A surface that mixes carboxylates with aromatic rings poses a double chemical problem: a binder must replace the water around the charges it covers while fitting closely against the rings. The target here, a lipocalin family protein from Flavobacteriaceae, offered such a site, with aspartates, glutamates and tyrosines spread over its strands and loops.

Target sequence: MRKTFTYFFALFFLFISCSTDSETPEENPEDTVSLIGTWYFILYLDDEGEEPATECDGKDYLTFKEDGSFDYGYHYIVGQECENTGGNQTGAWSYITDKVIELDYGNNDTYEVPFSIEDNVLTLTLDEGEGEYQEKYEKEE

Starting nanobody (VHH): QVQLVESGGGLVQAGGSLRLSCAASGFLPGIRKMAWYRQAPGKEREWVAAIRVDTGRKKYADSVKGRFTISRDNAKNTVYLQMNSLKPEDTAVYYCYVSTLRPYWGQGTQVTVSA

Here is the predicted structure of the unmutated complex.
């Protein structure tokens, strides 16, 4: 009895994954926010909840460029001062899929990062063995 | 470029204590979290504890809560794991982990807890 109903799921799930991704309106520039541009850190999220950016790490940024480079800068408290650690840095990026980017920090050290964009918020999904956590960034405007 | 070096492992009797250290050289900007993981022989690596860099928020696996304490040096280059009331099931290689937009792992330090 229950095994027969499984076949209905198989039929439906197959077609949903194929057609939506290949021709979605989300690739329309007028209806989607581009990854290209500058994004500021706003939120850390894991299975125990949310941690908003502090005054210091809220200055952290990612800038994705059309030429496949990205610039980034990070800040954290050293003593009592917010320091830009290492100054501005440049790496390379590319799409692996429309939902996954590859970041290259140099020396062929690459990392694949699932991402999504909704309402000017970039979400990066990171895995550290305890489960996934997310970092959210807001586009500069 | 980034090197994470763990130390402080060793052999200890059950009920004893050890303090692990992880020193980072060539720290990359953008560290969000530092953590400890462990892997027993024939088992998958498991998360033990983490500390959020800017907020100091600490998290622990249920199996170590109340016995282990993660902390970070004020200079922010070193993370520690104080392990108290050790049990034989805590026997593992302990790895330091640093989270940026990419992971960095240390080489591991052996902790062996004898009955």
């Amino acid at each position: 009895m229950r095994k027969t109903f499984t076949y209905f799921f198989a039929l439906f799930f197959l077609f949903i994954s194929c057609s939506t991704d290949s021709e979605t309106p989300e690739e329309n520039p007028e209806d989607t926010v581009s990854l290209i541009g500058t994004w500021y850190f706003i939120l850390y999220l894991d299975d125990e909840g949310e941690e908003p950016a502090t005054e210091c790490d809220g200055k952290d940024y990612l800038t994705f460029k059309e030429d496949g480079s990205f610039d980034y800068g990070y800040h954290y408290i050293v003593g009592q001062e917010c320091e830009n650690t290492g100054g501005n840095q440049t790496g390379a990026w590319s799409y692996i899929t429309d939902k996954v980017i590859e970041l290259d920090y140099g020396n062929n050290d690459t990392y694949e990062v699932p991402f999504s964009i909704e309402d000017n918020v970039l979400t990066l999904t990171l895995d550290e063995g305890e489960g996934e956590y997310q970092e959210k960034y807001e586009k500069e405007e | 470029q980034v090197q994470l070096v763990e130390s402080g492992g060793g052999l200890v009797q059950a009920g004893g204590s050890l303090r692990l250290s992880c020193a980072a050289s060539g720290f990359l900007p953008g560290i969000r979290k530092m953590a400890w993981y462990r892997q027993a022989p024939g088992k998958e690596r498991e998360w033990v504890a983490a500390i959020r860099v800017d907020t100091g928020r600490k998290k622990y696996a249920d199996s170590v809560k109340g016995r282990f304490t993660i902390s970070r040096d004020n200079a922010k280059n070193t993370v520690y794991l104080q392990m108290n009331s050790l049990k034989p099931e805590d026997t593992a290689v302990y790895y330091c982990y640093v989270s940026t937009l990419r992971p960095y792992w240390g080489q591991g330090t052996q902790v062996t807890v004898s009955a």

Residues are numbered sequentially along each chain, not by an antibody scheme. Every structure and every effect on binding was computed by a predictive model, and none was measured. Each trial mutated the running best and was compared with it.

Trial 1 combined D54E in CDR2 with R102L in CDR3, and predicted affinity was essentially unchanged. The longer acid at binder position 54 still lay beside the like charge of target D57. Leucine at 102 kept packing against target Y105 but gave up Y111 and the salt bridge to D109. The starting design stayed as the running best.

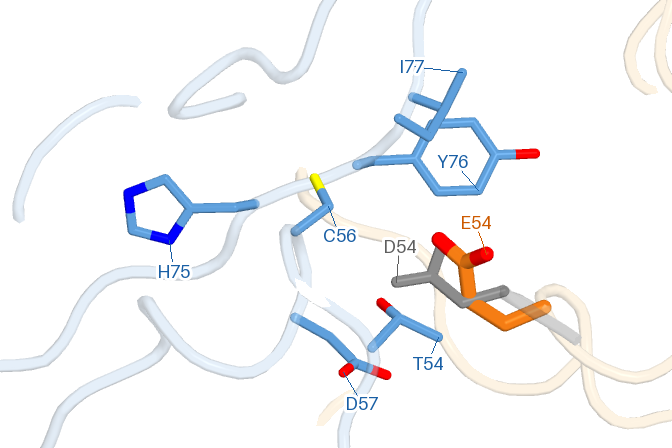
D54E near target D57 and Y76, with the old side chain gray, the new one orange and target residues blue. Here and below, any dashes link polar atoms that lie close in one sampled model; a bond that most other predictions lack is treated as absent in the text.

In trial 2, R52S decreased predicted affinity. This CDR2 arginine had formed salt bridges with target E51 and D57, which a short, neutral serine cannot do. That loss is a plausible cause, although the mutant could not be placed reliably on the target.

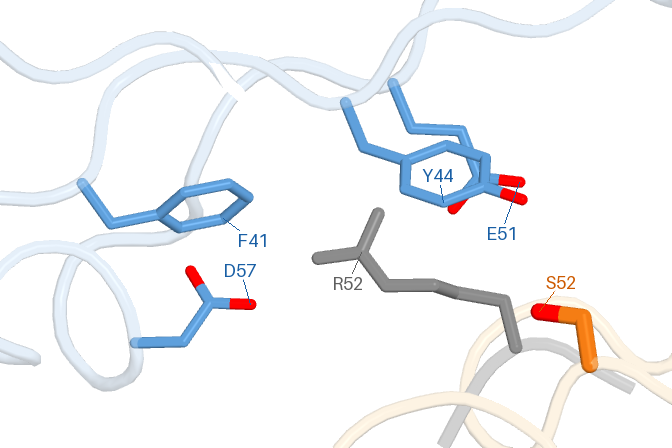
R52S with target Y44, E51 and D57.

Trial 3 paired D54N with P103R, and predicted affinity increased greatly. The neutral amide of binder N54 hydrogen-bonded to target D57, where two acids had faced each other. In CDR3, R103 kept the proline's packing on target Y111, added a backbone hydrogen bond to it, and formed a salt bridge with target E128. Both changes suited an acidic site, but they came together and the pose shifted, so neither can take sole credit. Both were carried forward.

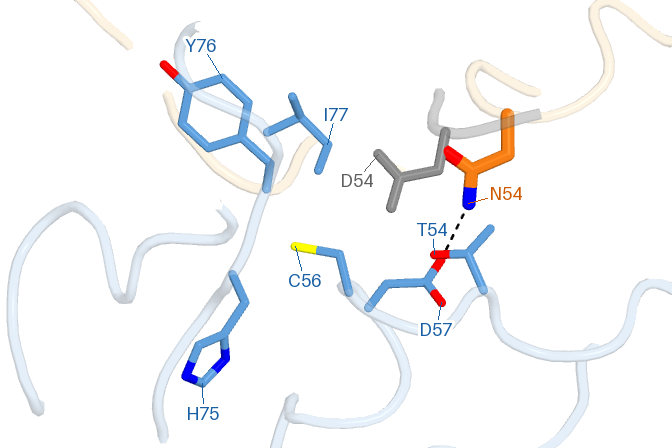
D54N beside target D57 and Y76.

With R52W in trial 4, predicted affinity decreased. Tryptophan preserved the packing against target Y44 but lost the salt bridge to target E51, and the binder moved. As with serine, removing the positive charge may have been the cost.

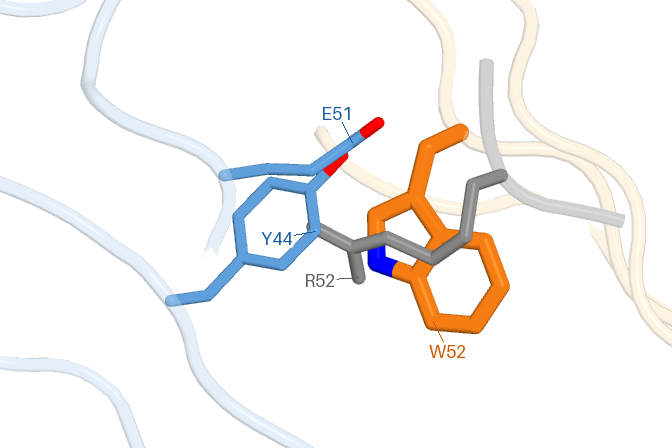
R52W with target Y44 and E51.

Trial 5 introduced N54F and Y104R, which decreased predicted affinity. Phenylalanine rested against target D57 without the asparagine's hydrogen bond, probably a poor exchange beside a carboxylate. In CDR3, binder Y104 had only grazed target Y74, and the arginine found no lasting partner.

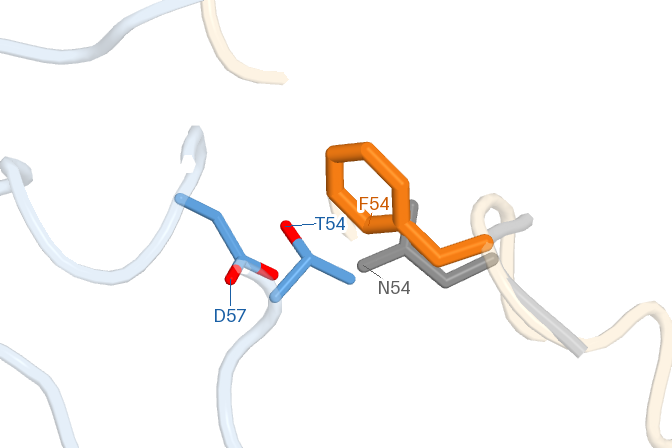
N54F near target T54 and D57.

Trial 6 made the CDR1 mutation K33R, and predicted affinity increased. Lysine had formed salt bridges with target E128 and E130, whereas arginine kept only the one to E130, so the local contacts do not explain the gain. Elsewhere, binder L101 left target Y72 and packed against target L103 and L124, a hydrophobic fit that may have helped. K33R joined the running best.

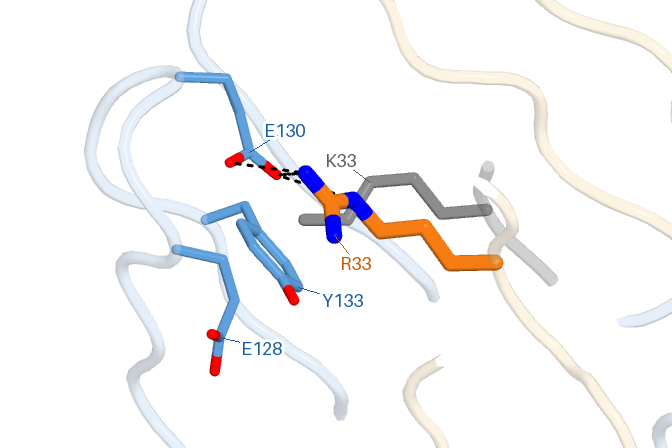
K33R with target E128, E130 and Y133.

In trial 7, the CDR3 pair S99G and T100H increased predicted affinity. Threonine had simply packed on target Y74. Histidine packed against target Y72, Y74 and E135, hydrogen-bonded to Y74 and E135, and made a backbone hydrogen bond to Q89. A ring with polar nitrogens plausibly suits such a mixed patch. Serine 99 of the binder had only brushed target Y133, and glycine made no stable contact, though its flexibility could have helped the loop settle. Both mutations were kept.

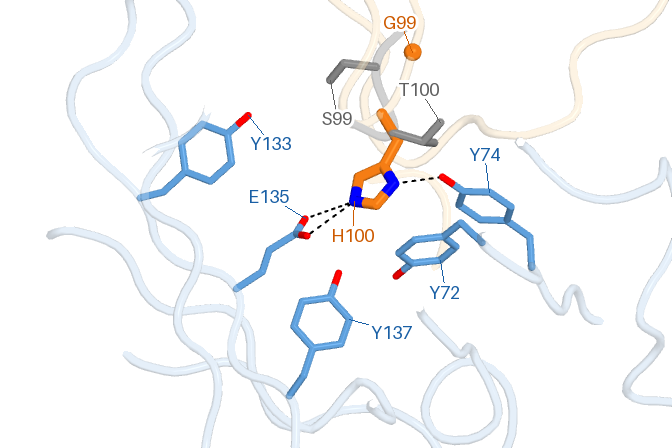
T100H and S99G among target Y72, Y74, Y133 and E135.

Trial 8 changed CDR1 with I31E and R33Y, and predicted affinity decreased. Glutamate kept the backbone hydrogen bond to target Y76 and added hydrogen bonds to target Y72 and Y74. Tyrosine replaced the arginine's salt bridge to target E130 with a hydrogen bond. Making the loop less positive against an acidic surface may have outweighed the new contacts.

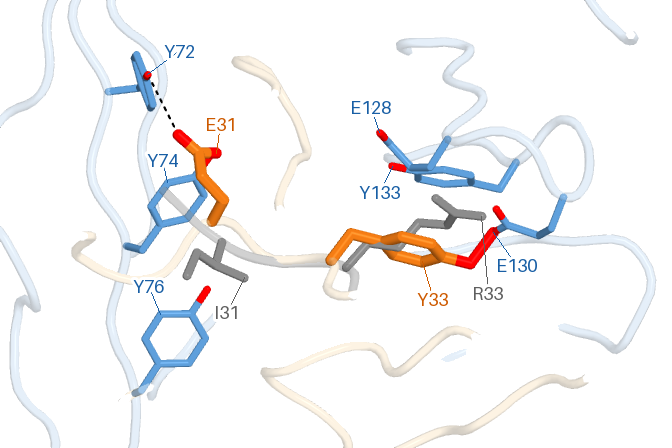
R33Y and I31E with target Y72, Y74, E128 and E130.

R32K, in trial 9, left predicted affinity about the same and was not adopted. Lysine at this CDR1 position retained the salt bridge to target D60 and the hydrogen bond to Y72. It lost the bridge to target E135 and packed on Y72 and Y74 instead of F41, suggesting that either cation could serve.

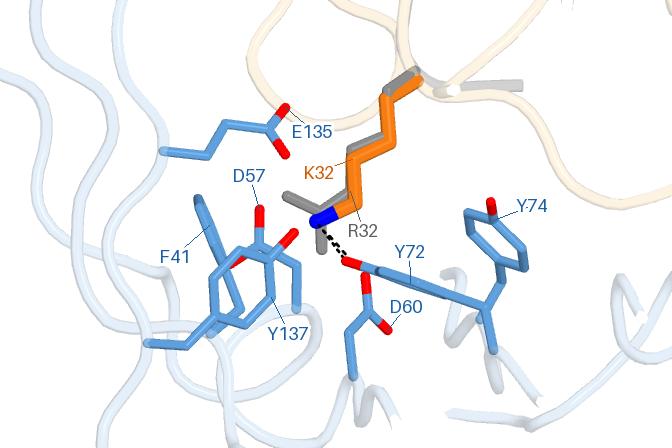
R32K among target F41, D60, Y72, Y74 and E135.

Trial 10 combined R57Y with H100K, and predicted affinity decreased sharply. In CDR2, binder R57 had formed salt bridges with target D46 and E48, while tyrosine merely packed on E48. Lysine at 100 lost the histidine's hydrogen bonds and paired with target D60. The pose shifted and binder R32 lost its own bridge to that acid, so the two cations may have competed.

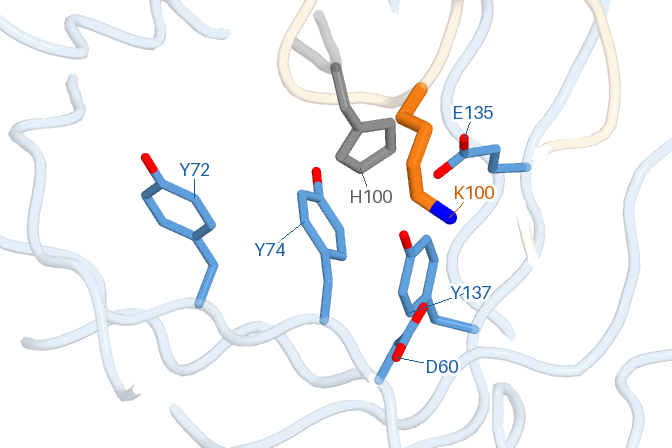
H100K with target D60, Y72, Y74 and E135.

For R52M with R103Y in trial 11, predicted affinity decreased. Binder R52 by then only packed on target Y44, a contact that methionine kept while also reaching target Y133. Tyrosine at 103 still lay against target Y111 and E128, but offered E128 a hydrogen bond in place of a salt bridge. Preserved packing apparently did not make up for the lost positive charges.

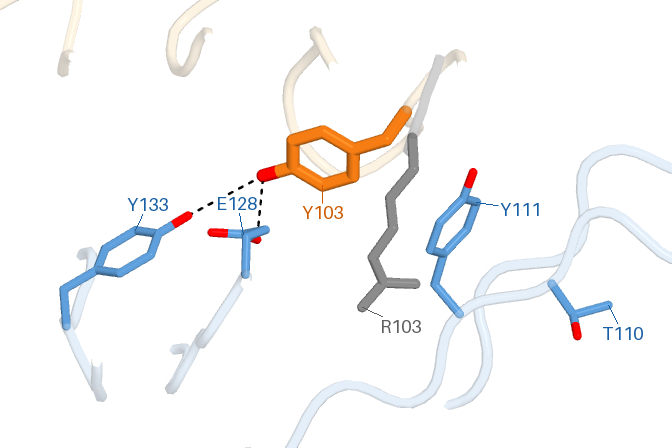
R103Y beside target Y111 and E128.

Trial 12 brought P29Y and R33K, with no appreciable change in predicted affinity. In CDR1, proline had packed on target N88 and Q89, and tyrosine spread across target Y76, G86, G87 and N88. Lysine again bridged target E128 and E130. Since arginine had been preferred in trial 6, opposing effects may have cancelled. Neither mutation was kept.

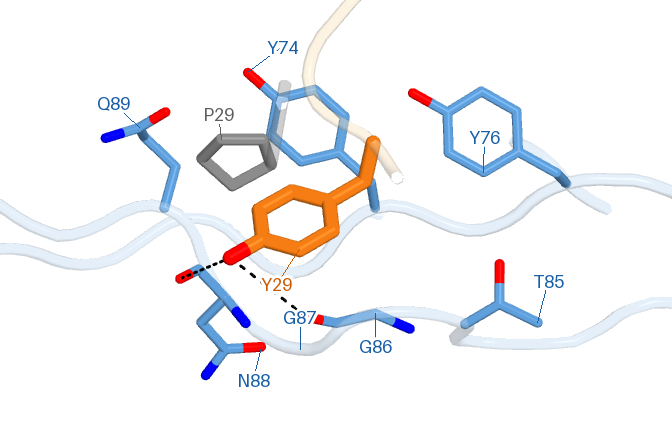
P29Y near target Y76, G86, G87, N88 and Q89.

Trial 13 tested R102L alone, and predicted affinity decreased greatly. Arginine had packed against target Q89, Y105 and D109 and formed a salt bridge with D109. Leucine touched target Y74 instead, the pose moved, and binder H100 lost its packing on target Y72 and its hydrogen bond to Y74. The same mutation had been tolerated alongside D54E in trial 1, so its cost probably depended on the surrounding sequence, perhaps on the remodelled CDR3.

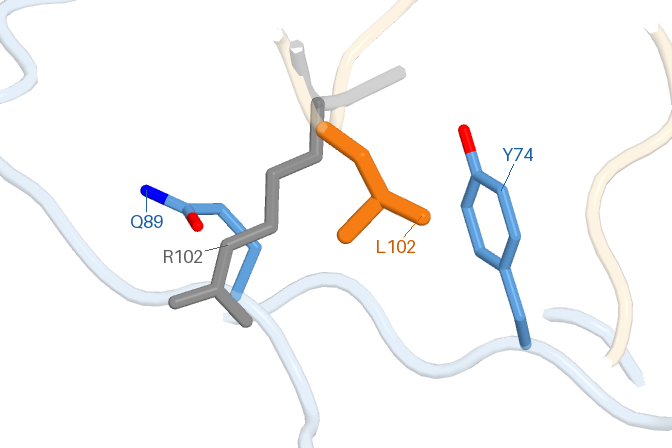
R102L near target Y74 and Q89, with the old binder laid onto the new pose.

In trial 14, H100E caused a large decrease in predicted affinity. Glutamate gave up the histidine's contacts with target Y72 and Y74, packing on and hydrogen-bonding to target Y133 instead. It also put a negative charge near target E135, likely turning a hydrogen-bond partner into a source of repulsion.

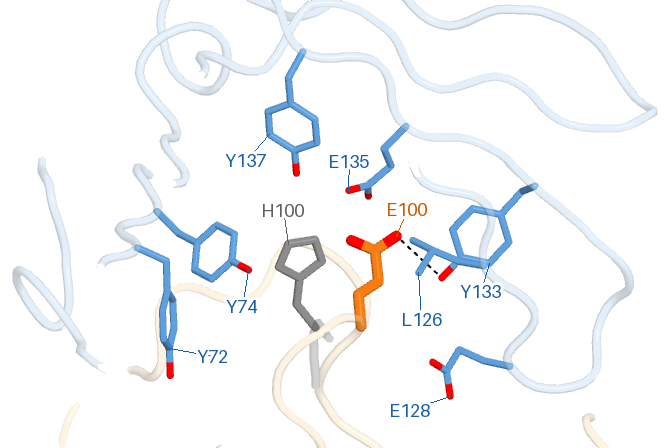
H100E among target Y72, Y74, Y133 and E135.

Trial 15 joined A50L to R102L, and predicted affinity decreased steeply. In CDR2, leucine at 50 reached target E130, where alanine had made no consistent contact. Leucine at 102 again traded the salt bridge to target D109 for packing on Y74, and binder H100 lost contacts. The resemblance to trial 13 points to R102L as the likely cause.

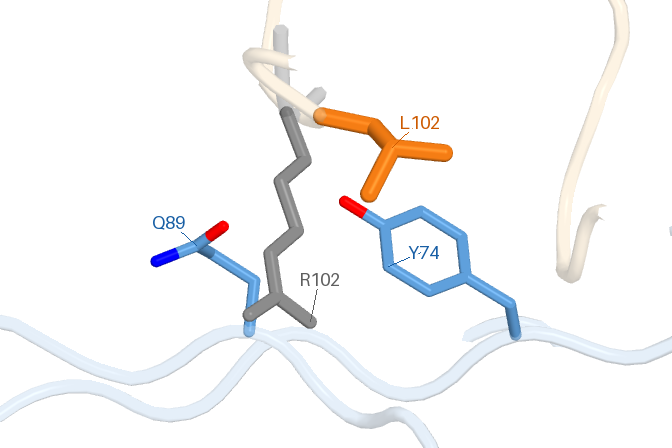
R102L with target Y74 and Q89, the old binder superimposed on the new pose.

With R32D and R103S in trial 16, predicted affinity decreased greatly. Aspartate lost the arginine's salt bridges to target D60 and E135 and placed a like charge beside E135. Serine stayed against target Y111 but lost the bridge to target E128. Both changes plausibly weakened the charge match, and their shares cannot be separated.

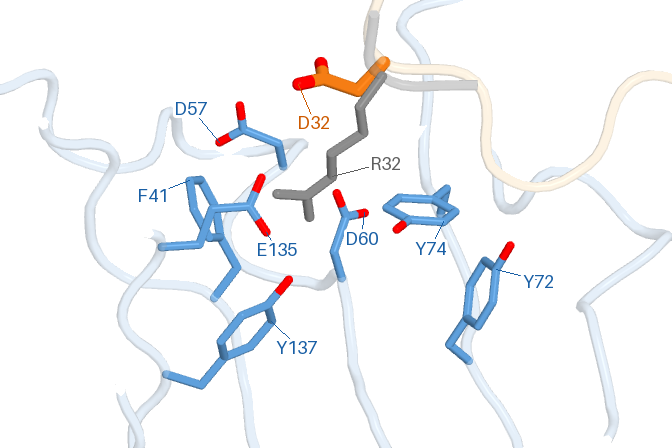
R32D with target F41, D60, Y72 and E135.

Trial 17 made G30R in CDR1, and predicted affinity held roughly steady. Glycine had scarcely met the target, whereas arginine formed a salt bridge with target D60 and packed on Y72 and Y74. Binder R32 and H100, however, lost their hydrogen bonds to those same tyrosines, perhaps offsetting the gain. The running best was retained.

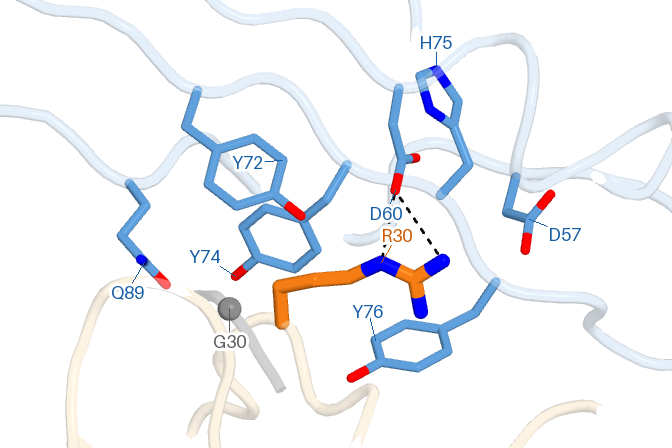
G30R near target D60, Y72 and Y74.

In trial 18, I31V made little difference to predicted affinity and was not kept. Both residues hydrogen-bonded to target Y76 through the backbone, an interaction that should not need isoleucine's extra carbon.

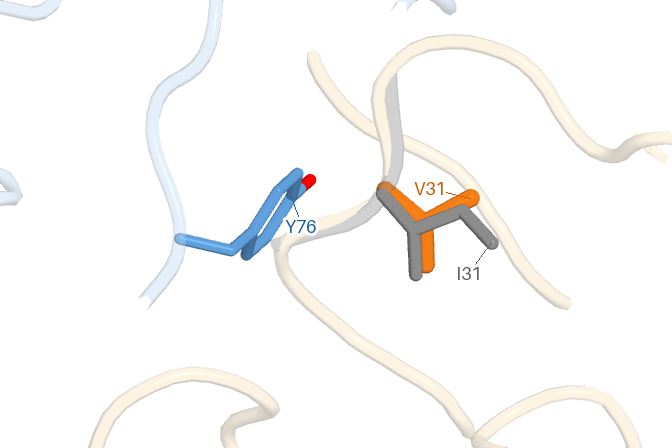
I31V beside target Y76.

The best design overall came from trial 7 and carried K33R, D54N, S99G, T100H and P103R. Its interface was modelled with confidence, and its predicted affinity was far above that of the starting nanobody.

Final sequence: QVQLVESGGGLVQAGGSLRLSCAASGFLPGIRRMAWYRQAPGKEREWVAAIRVNTGRKKYADSVKGRFTISRDNAKNTVYLQMNSLKPEDTAVYYCYVGHLRRYWGQGTQVTVSA

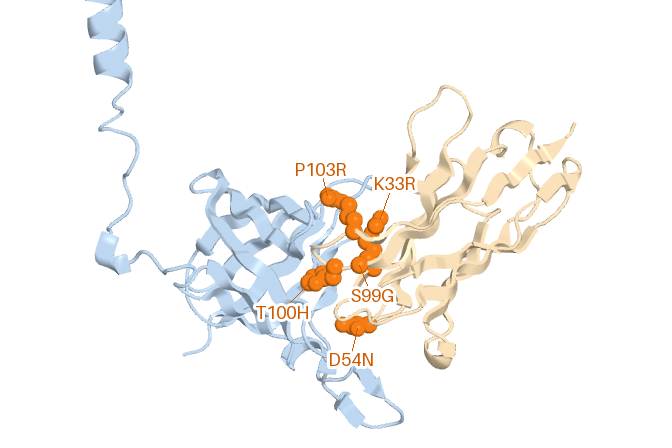
The whole final complex, with the target pale blue, the binder pale orange and side chains that differ from the start as orange spheres.

For this target, the predictions favored a binder that met the acids with cations and the tyrosines with a polar ring. In CDR3, that meant H100 among target Y72, Y74 and E135, a hydrophobic L101 against target L103 and L124, R102 at target D109, and R103 at target E128. In CDR1, position 32 accepted arginine or lysine facing target D60, and position 33 favored arginine near target E130. In CDR2, the preferred design placed a neutral hydrogen-bonding group at 54 beside target D57, kept R52 against target Y44, and directed R57 and K59 toward the target's acidic stretch from D46 to E48.

The predictions argued against either glutamate or, in a paired change, lysine at binder position 100, leucine at 102 in the remodelled CDR3, and uncharged replacements for R52. Paired mutations also cautioned against acids at 31 or 32, phenylalanine at 54, and losing the positive charge at 33, 57 or 103. Added contacts at 29 and 30 brought no predicted gain when existing ones were lost in exchange.